User: The target is antibiotic biosynthesis monooxygenase from Desulfovibrionaceae.

Target sequence: MIIVNATMQAATGKEKELEEILLELVKGTATEEGAVEYRLHKFADATGKYRFYEKFKDQKAFDFHCETDHFKTLFSKLGPLLAEEAVLDKLELIDSIPESK

Starting minibinder: MWRIVRRLLRRIRRRLRRSGLSASQGVRLGARMVEAARRRFGISSSEAAMAELAASVIAHRILPPDNQ

Backbone model:
């Protein structure tokens, strides 16, 4: 299991355009068999700041994600929209509560 | 960020600073440098994607905008 947080800050005036591209990434990633979880969050108390919480089955699935046409096309549009470099944090699950519905 | 990616980005930043290129020209140069490093050092697809994004952000921050 590969678990990643990806955090992005929009450049001033690019907030809506950034959000639209990130939403398209969610749609594209939903088609990937190896994508276990792909959650887009907006920071509640910061303007134009977004975070993906991502889970992939293994490293091969994560590399496949980065090789898809939808990822490459959308990712190539991000650079001018960001105020600073995106932050990627690899995570390990230690514990969680049971998921319920 | 990965160690190899950090070293590559320092090289890219230095090259872009000396280049006299526009932002979009700098993005293309950065992408070519990432591609070359991928072939030479076997950087994973995820590392290459992160490096290209970081190089694009750097190019837009330090290079003049394209002609309008």
């Amino acid at each position: 299991m590969i678990i990643v947080n990806a955090t992005m800050q929009a450049a001033t005036g690019k907030e809506k355009e950034l959000e639209e591209i990130l939403l398209e990434l969610v749609k594209g990633t939903a088609t990937e068999e190896g994508a276990v979880e792909y959650r887009l969050h907006k920071f509640a108390d910061a303007t134009g700041k977004y975070r993906f919480y991502e889970k992939f089955k293994d490293q091969k699935a994560f590399d496949f994600h980065c090789e898809t046409d939808h990822f490459k096309t959308l990712f190539s549009k991000l650079g001018p929209l960001l105020a600073e470099e995106a932050v990627l944090d690899k995570l390990e699950l230690i514990d969680s509560i049971p998921e319920s519905k | 960020m990965w160690r190899i990616v950090r070293r590559l980005l320092r090289r890219i930043r230095r090259r872009l600073r000396r280049s006299g290129l526009s932002a979009s020209q700098g993005v293309r140069l950065g992408a070519r440098m990432v591609e070359a490093a991928r072939r030479r050092f076997g950087i994973s697809s995820s590392e290459a994607a992160m490096a290209e994004l970081a190089a694009s952000v750097i190019a837009h921050r330090i290079l003049p905008p394209d002609n309008q």

Nothing here is measured; every structure and every effect on binding is a model's prediction.

In the first trial, does S45Q+S56A render the binder less effective at binding the target?

Model: Yes, it is predicted to be far less effective. In the binder's third helix, Ser45 rests against the target's Asp63 and Glu67 and hydrogen-bonds to the latter, while Ser56 only grazes target Gly79 and Pro80. The variant has no reliable bound structure. The longer glutamine may fit poorly, but the two swaps cannot be judged separately.

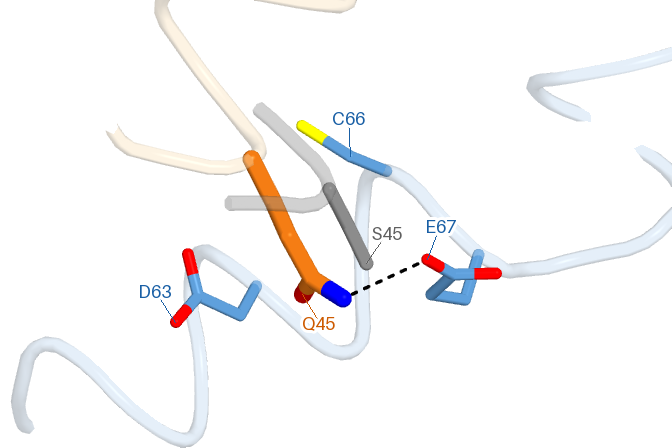
S45Q near target Asp63, Cys66 and Glu67, with the old side chain gray, the new one orange and target residues blue. Throughout, dashed lines are the polar contacts of just the one model drawn; the text goes by what most predictions agree on, which may be fewer bonds.

User: What happens to binding when the binder carries H60E?

Model: Binding is predicted to deteriorate. Binder His60, late in the third helix, leans on target Pro80, and with glutamate there the binder cannot be placed with confidence. A flat histidine ring plausibly suits the nonpolar proline better than a carboxylate does.

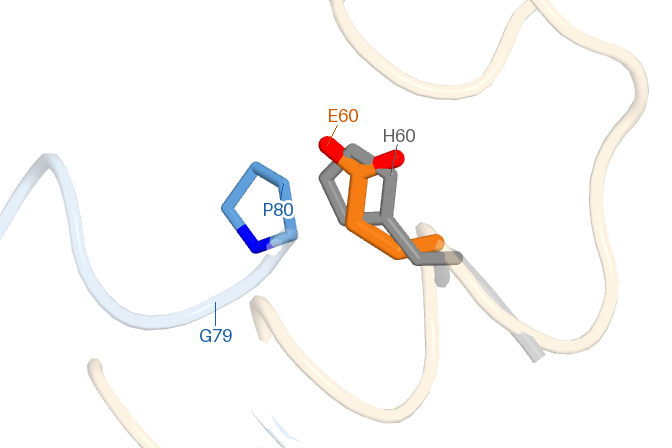
H60E beside target Gly79 and Pro80.

User: Would one anticipate the M50E variant to bind less well than the best design so far?

Model: Yes, weaker binding is expected. Binder Met50 reaches from the third helix to target Phe75 and Leu88, whereas glutamate keeps only the Leu88 contact. The likely cost is putting a charge, which prefers water, against a hydrophobic patch.

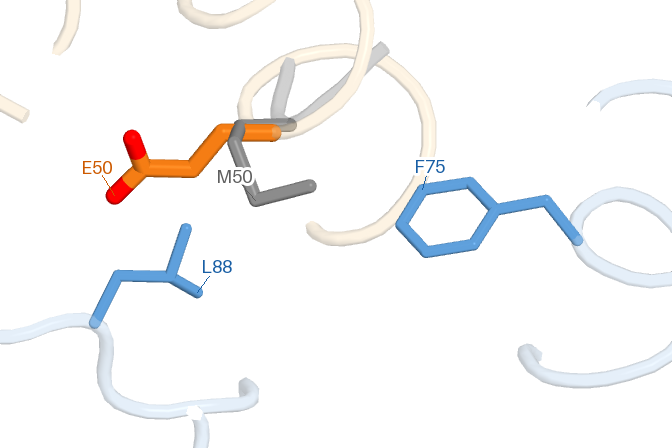
M50E with target Phe75 and Leu88.

User: For binding to the target, is S44Y an upgrade or a downgrade?

Model: A large downgrade, as modelled. Binder Ser44 lies in the loop before the third helix and just brushes target Asp63. The tyrosine variant yields no trustworthy complex, perhaps because a bulky ring crowds this edge of the interface.

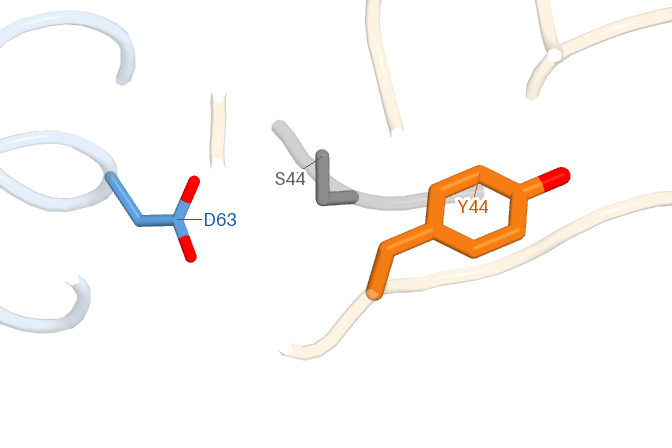
S44Y laid onto the earlier design's pose, near target Asp63.

User: Tell me whether S22T affects how the binder binds the target.

Model: It doesn't appear to in the predictions. Binder position 22 is in a loop, where neither serine nor threonine keeps contact with the target. Elsewhere, binder Ile58 comes to touch target Glu85 without evident benefit. The starting sequence remains the best design so far.

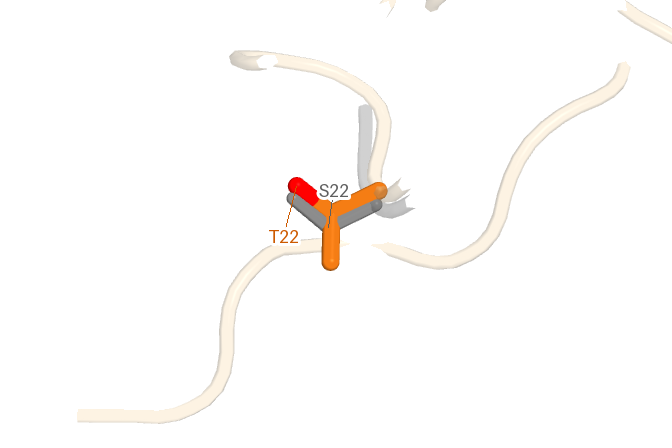
S22T, with no target residue close enough to draw.

User: Does M1Q+A49G make the binder less effective?

Model: Yes, computed binding is much weaker. Binder Met1 has no lasting target contact, but Ala49, in the third helix, nestles against target Cys66, Phe71 and Phe75. The variant's placement is uncertain. Glycine removes a methyl group from that hydrophobic cluster and tends to loosen helices, so A49G is the likelier cause, though it is not tested alone.

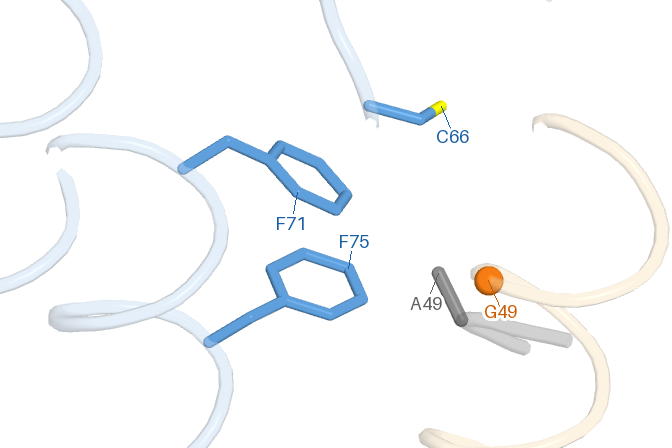
A49G facing target Cys66, Phe71 and Phe75.

User: What happens to binding with S45P+A48V?

Model: Binding is predicted to improve, and this becomes the best design so far. Binder Pro45 still meets target Asp63 and Glu67, but the serine's hydrogen bond to Glu67 goes, as does the backbone hydrogen bond from binder Ser46 to Asp63. Binder position 48 has no consistent target contact as alanine or valine. The contacts don't explain the gain. Proline may steady the start of the helix, but either swap could be responsible.

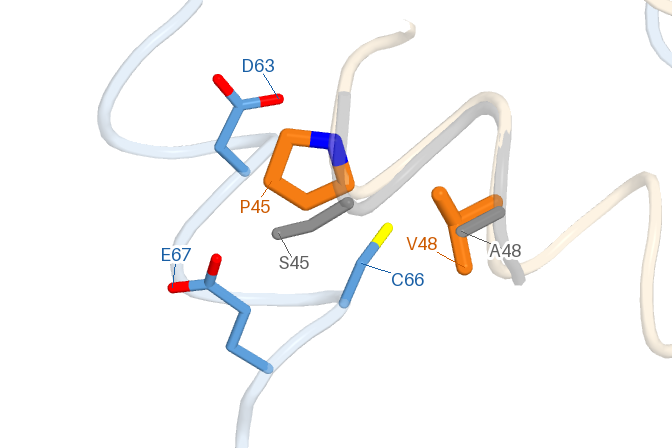
S45P+A48V, with target Asp63, Cys66 and Glu67.

User: Would one expect P45K+H60S to bind less well than that design?

Model: Yes, far weaker binding is expected. The swaps alter both ends of the binder's third helix: Pro45, against target Asp63 and Glu67, and His60, against target Pro80. No dependable complex emerges. Lysine might seem suited to two acidic neighbors, but any attraction fails to rescue this pair, and the blame cannot be divided.

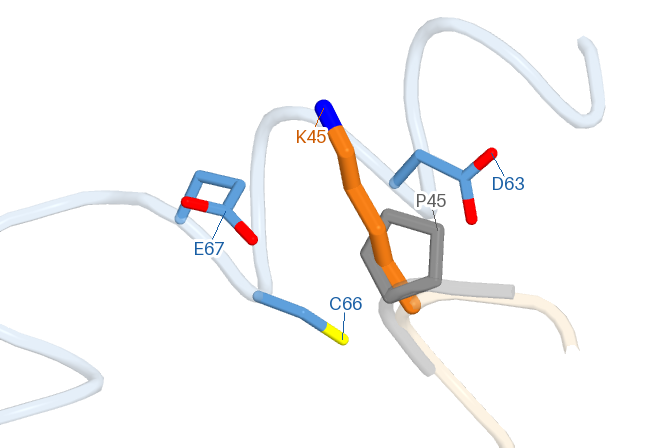
P45K near target Asp63, Cys66 and Glu67.

User: Is R13N+A54L an upgrade or a downgrade?

Model: A steep predicted downgrade. Arg13, in the binder's first helix, forms a salt bridge with target Glu85, which Ala54 in the third helix also touches. The variant has no convincing bound arrangement. Asparagine lacks arginine's charge and reach, and leucine may be too bulky or greasy beside that glutamate; either or both could matter.

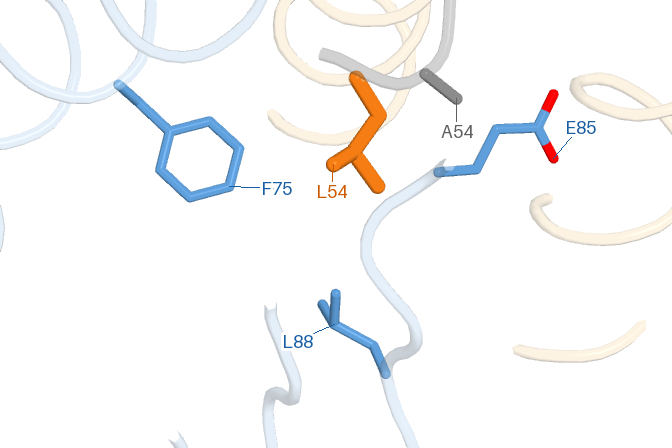
A54L among target Phe75, Glu85 and Leu88.

User: Tell me whether A54N affects binding.

Model: It seems to: predicted binding improves greatly, and the swap joins S45P+A48V in the best design so far. Binder Asn54 keeps alanine's contact with target Glu85 and adds a hydrogen bond to the backbone of target Ala86. Loops often leave backbone groups available, and a short amide pairing with one probably explains the gain. Meanwhile binder Met1 picks up target Lys90, and binder Met50 loses touch with target Phe75.

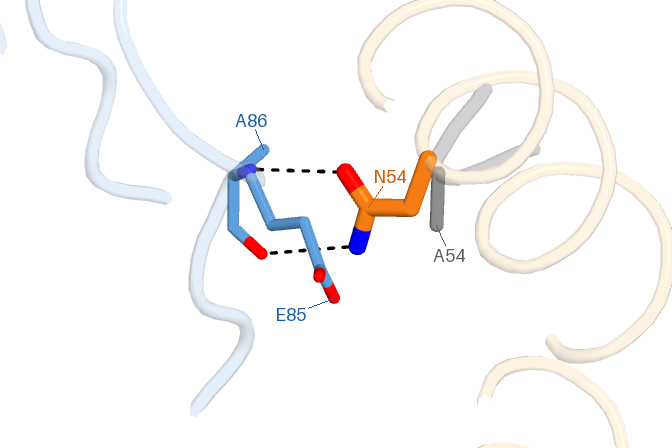
A54N beside target Glu85 and Ala86.

User: Does P45D+N54A render the binder less effective?

Model: Yes, much less effective by prediction, with no well-defined complex. Returning binder Asn54 to alanine undoes the previous gain and removes the amide that bonds to target Ala86. Aspartate at binder position 45 may also repel target Asp63 and Glu67, where proline sits, although its share is unknown.

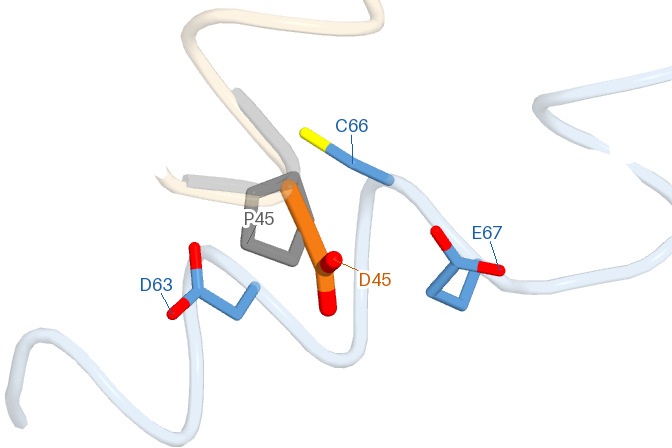
P45D near target Asp63, Cys66 and Glu67.

User: What happens when the binder carries S22L?

Model: Modelled binding stays about level, and the swap is not kept. Leucine in this binder loop engages the target no more than serine or threonine does. The contact between binder Met1 and target Lys90 disappears, apparently at little cost.

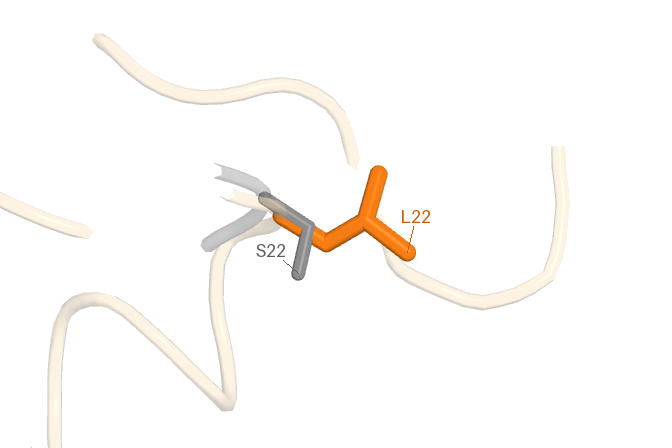
S22L, with no target residue within drawing distance.

User: Would one anticipate W2F+N54L to bind less well than the best design so far?

Model: Yes, the prediction is much weaker binding. Trp2, in the binder's opening loop, lies against target Leu88, and binder Asn54 bonds to the target's Ala86 backbone. The variant cannot be positioned reliably. Leucine's side chain cannot make that hydrogen bond, which makes N54L the stronger suspect, but the smaller ring at position 2 may contribute.

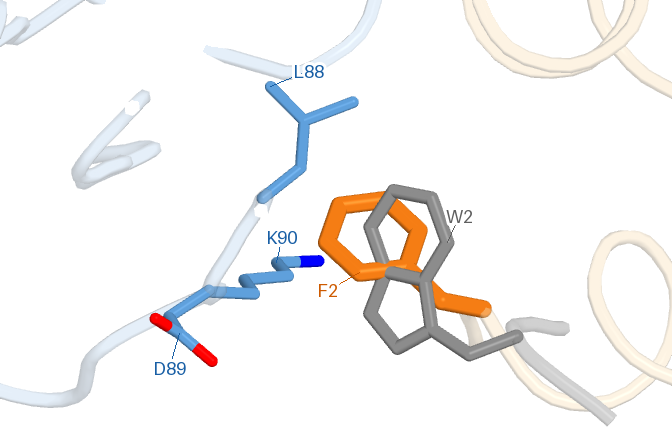
W2F near target Leu88, Asp89 and Lys90.

User: For binding, is V57I an upgrade or a downgrade?

Model: A downgrade, as computed. Binder Val57, in the third helix, fits against target Gly79, Leu82 and Glu84. Isoleucine keeps these and reaches Glu85 too, but binder Ala49 loses target Phe75 and binder Met1 loses target Lys90. The extra carbon may nudge the helix out of its seat, so that a local gain costs contact farther along.

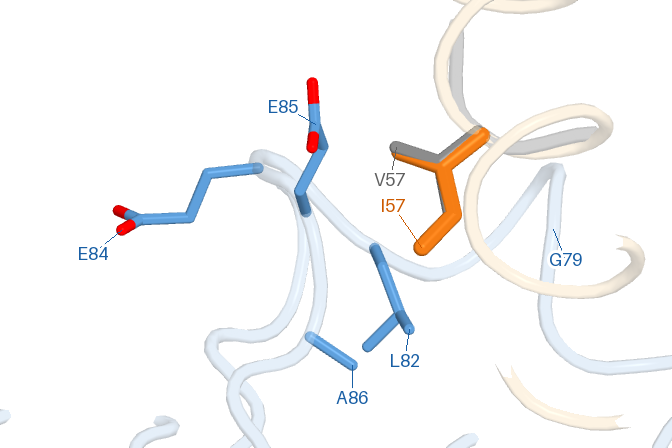
V57I with target Gly79, Leu82, Glu84, Glu85 and Ala86.

User: Tell me whether S44T changes how the binder binds.

Model: It isn't predicted to, so serine stays. Threonine in this binder loop skims target Asp63 just as serine does, while binder Met1 lets go of target Lys90. Together with the tyrosine result, this suggests that position 44 tolerates a small side chain but not a large ring.

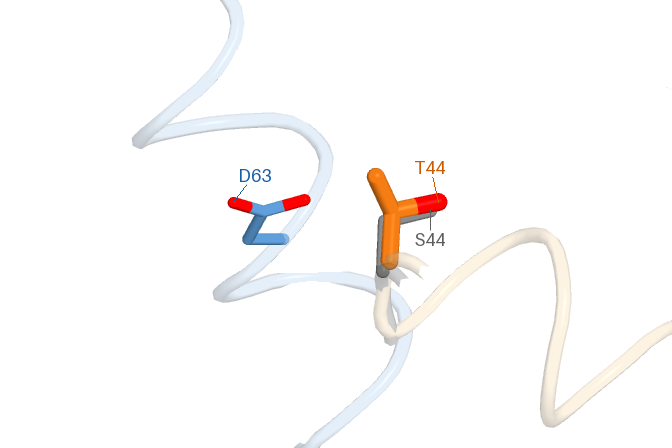
S44T next to target Asp63.

User: Does P45A leave the binder less effective?

Model: No, it is modelled as about equally effective, and proline is retained. Binder Ala45 touches the same target residues, Asp63 and Glu67, and binder Ser46 regains its backbone hydrogen bond to Asp63. In exchange, binder Met1, Ala49 and Leu53 lose target Lys90, Phe75 and Leu82, respectively. These shifts may offset one another, and the proline ring seems dispensable here.

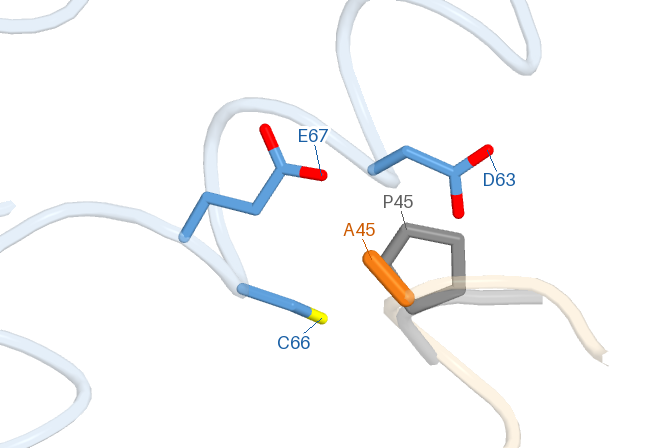
P45A near target Asp63, Cys66 and Glu67.

User: What happens to binding when the binder carries W2S+I43L?

Model: Binding is predicted to improve, and both swaps are carried forward. Binder Trp2 lies against target Leu88, whereas Ser2 makes no sustained contact; instead, binder Met1 gives up target Lys90 and forms a backbone-to-backbone hydrogen bond with Leu88. Binder Met50 also regains target Phe75, while binder Ala49 loses target Cys66. Position 43, in a binder loop, has no regular target contact before or after. Removing the large ring may let the chain's end approach the target strand, but neither swap is isolated.

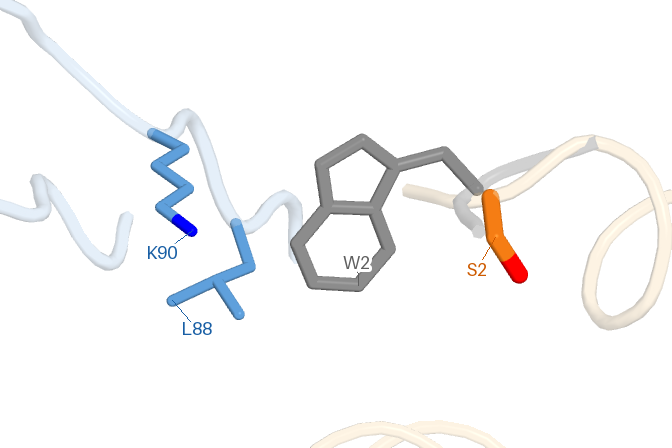
W2S near target Leu88 and Lys90.

User: Which design is best overall, and what does this target want from a binder?

Model: The best carries W2S+I43L+S45P+A48V+A54N. It is predicted to bind far better than the start, with a confidently modelled interface.

Its sequence: MSRIVRRLLRRIRRRLRRSGLSASQGVRLGARMVEAARRRFGLSPSEVAMAELNASVIAHRILPPDNQ

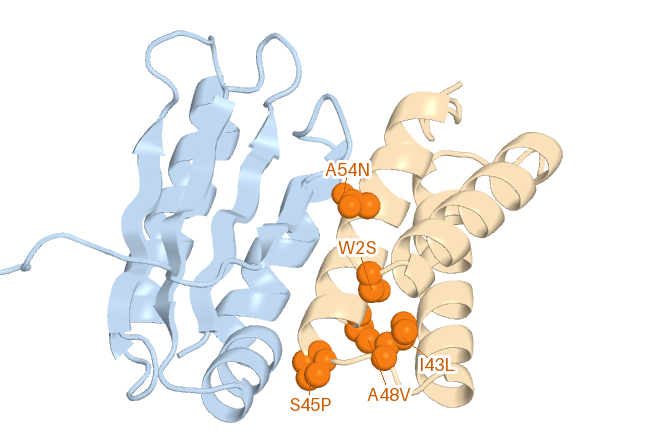
The whole final complex, with the target pale blue, the binder pale orange and side chains that differ from the start as orange spheres.

The predictions favor an interface carried by the binder's third helix, with a closely fitted nonpolar center. Small Ala49 meets target Phe71 and Phe75, flexible Met50 spans target Phe75 and Ala86 through Leu88, and Leu53 covers target Phe75, Leu78 and Leu82. Compact Val57 sits against target Gly79, Leu82 and Glu84.

Beside that center, they favor polar partners for the target's loop: binder Asn54 bonding to the Ala86 backbone, the clearest gain from a single swap, and binder Arg13 pairing with Glu85. Near the helix's start, a small residue such as proline or alanine at binder position 45 suits target Asp63 and Glu67, and binder Ser46 touches target Phe62. Toward its other end, binder Ile58, His60 and Arg61 meet target Glu85, Pro80 and Ala83, respectively. The binder's amino terminus can hold target Leu88 through its backbone, without an aromatic residue at position 2.

On the binder, the predictions argue against glutamate at 50 or 60, tyrosine at 44 and even the slightly larger isoleucine at 57. Glycine at 49, leucine at 54, loss of Arg13, and glutamine, lysine or aspartate at 45 also look risky, though each appears only alongside another swap. The swaps tried at position 22 make little predicted difference.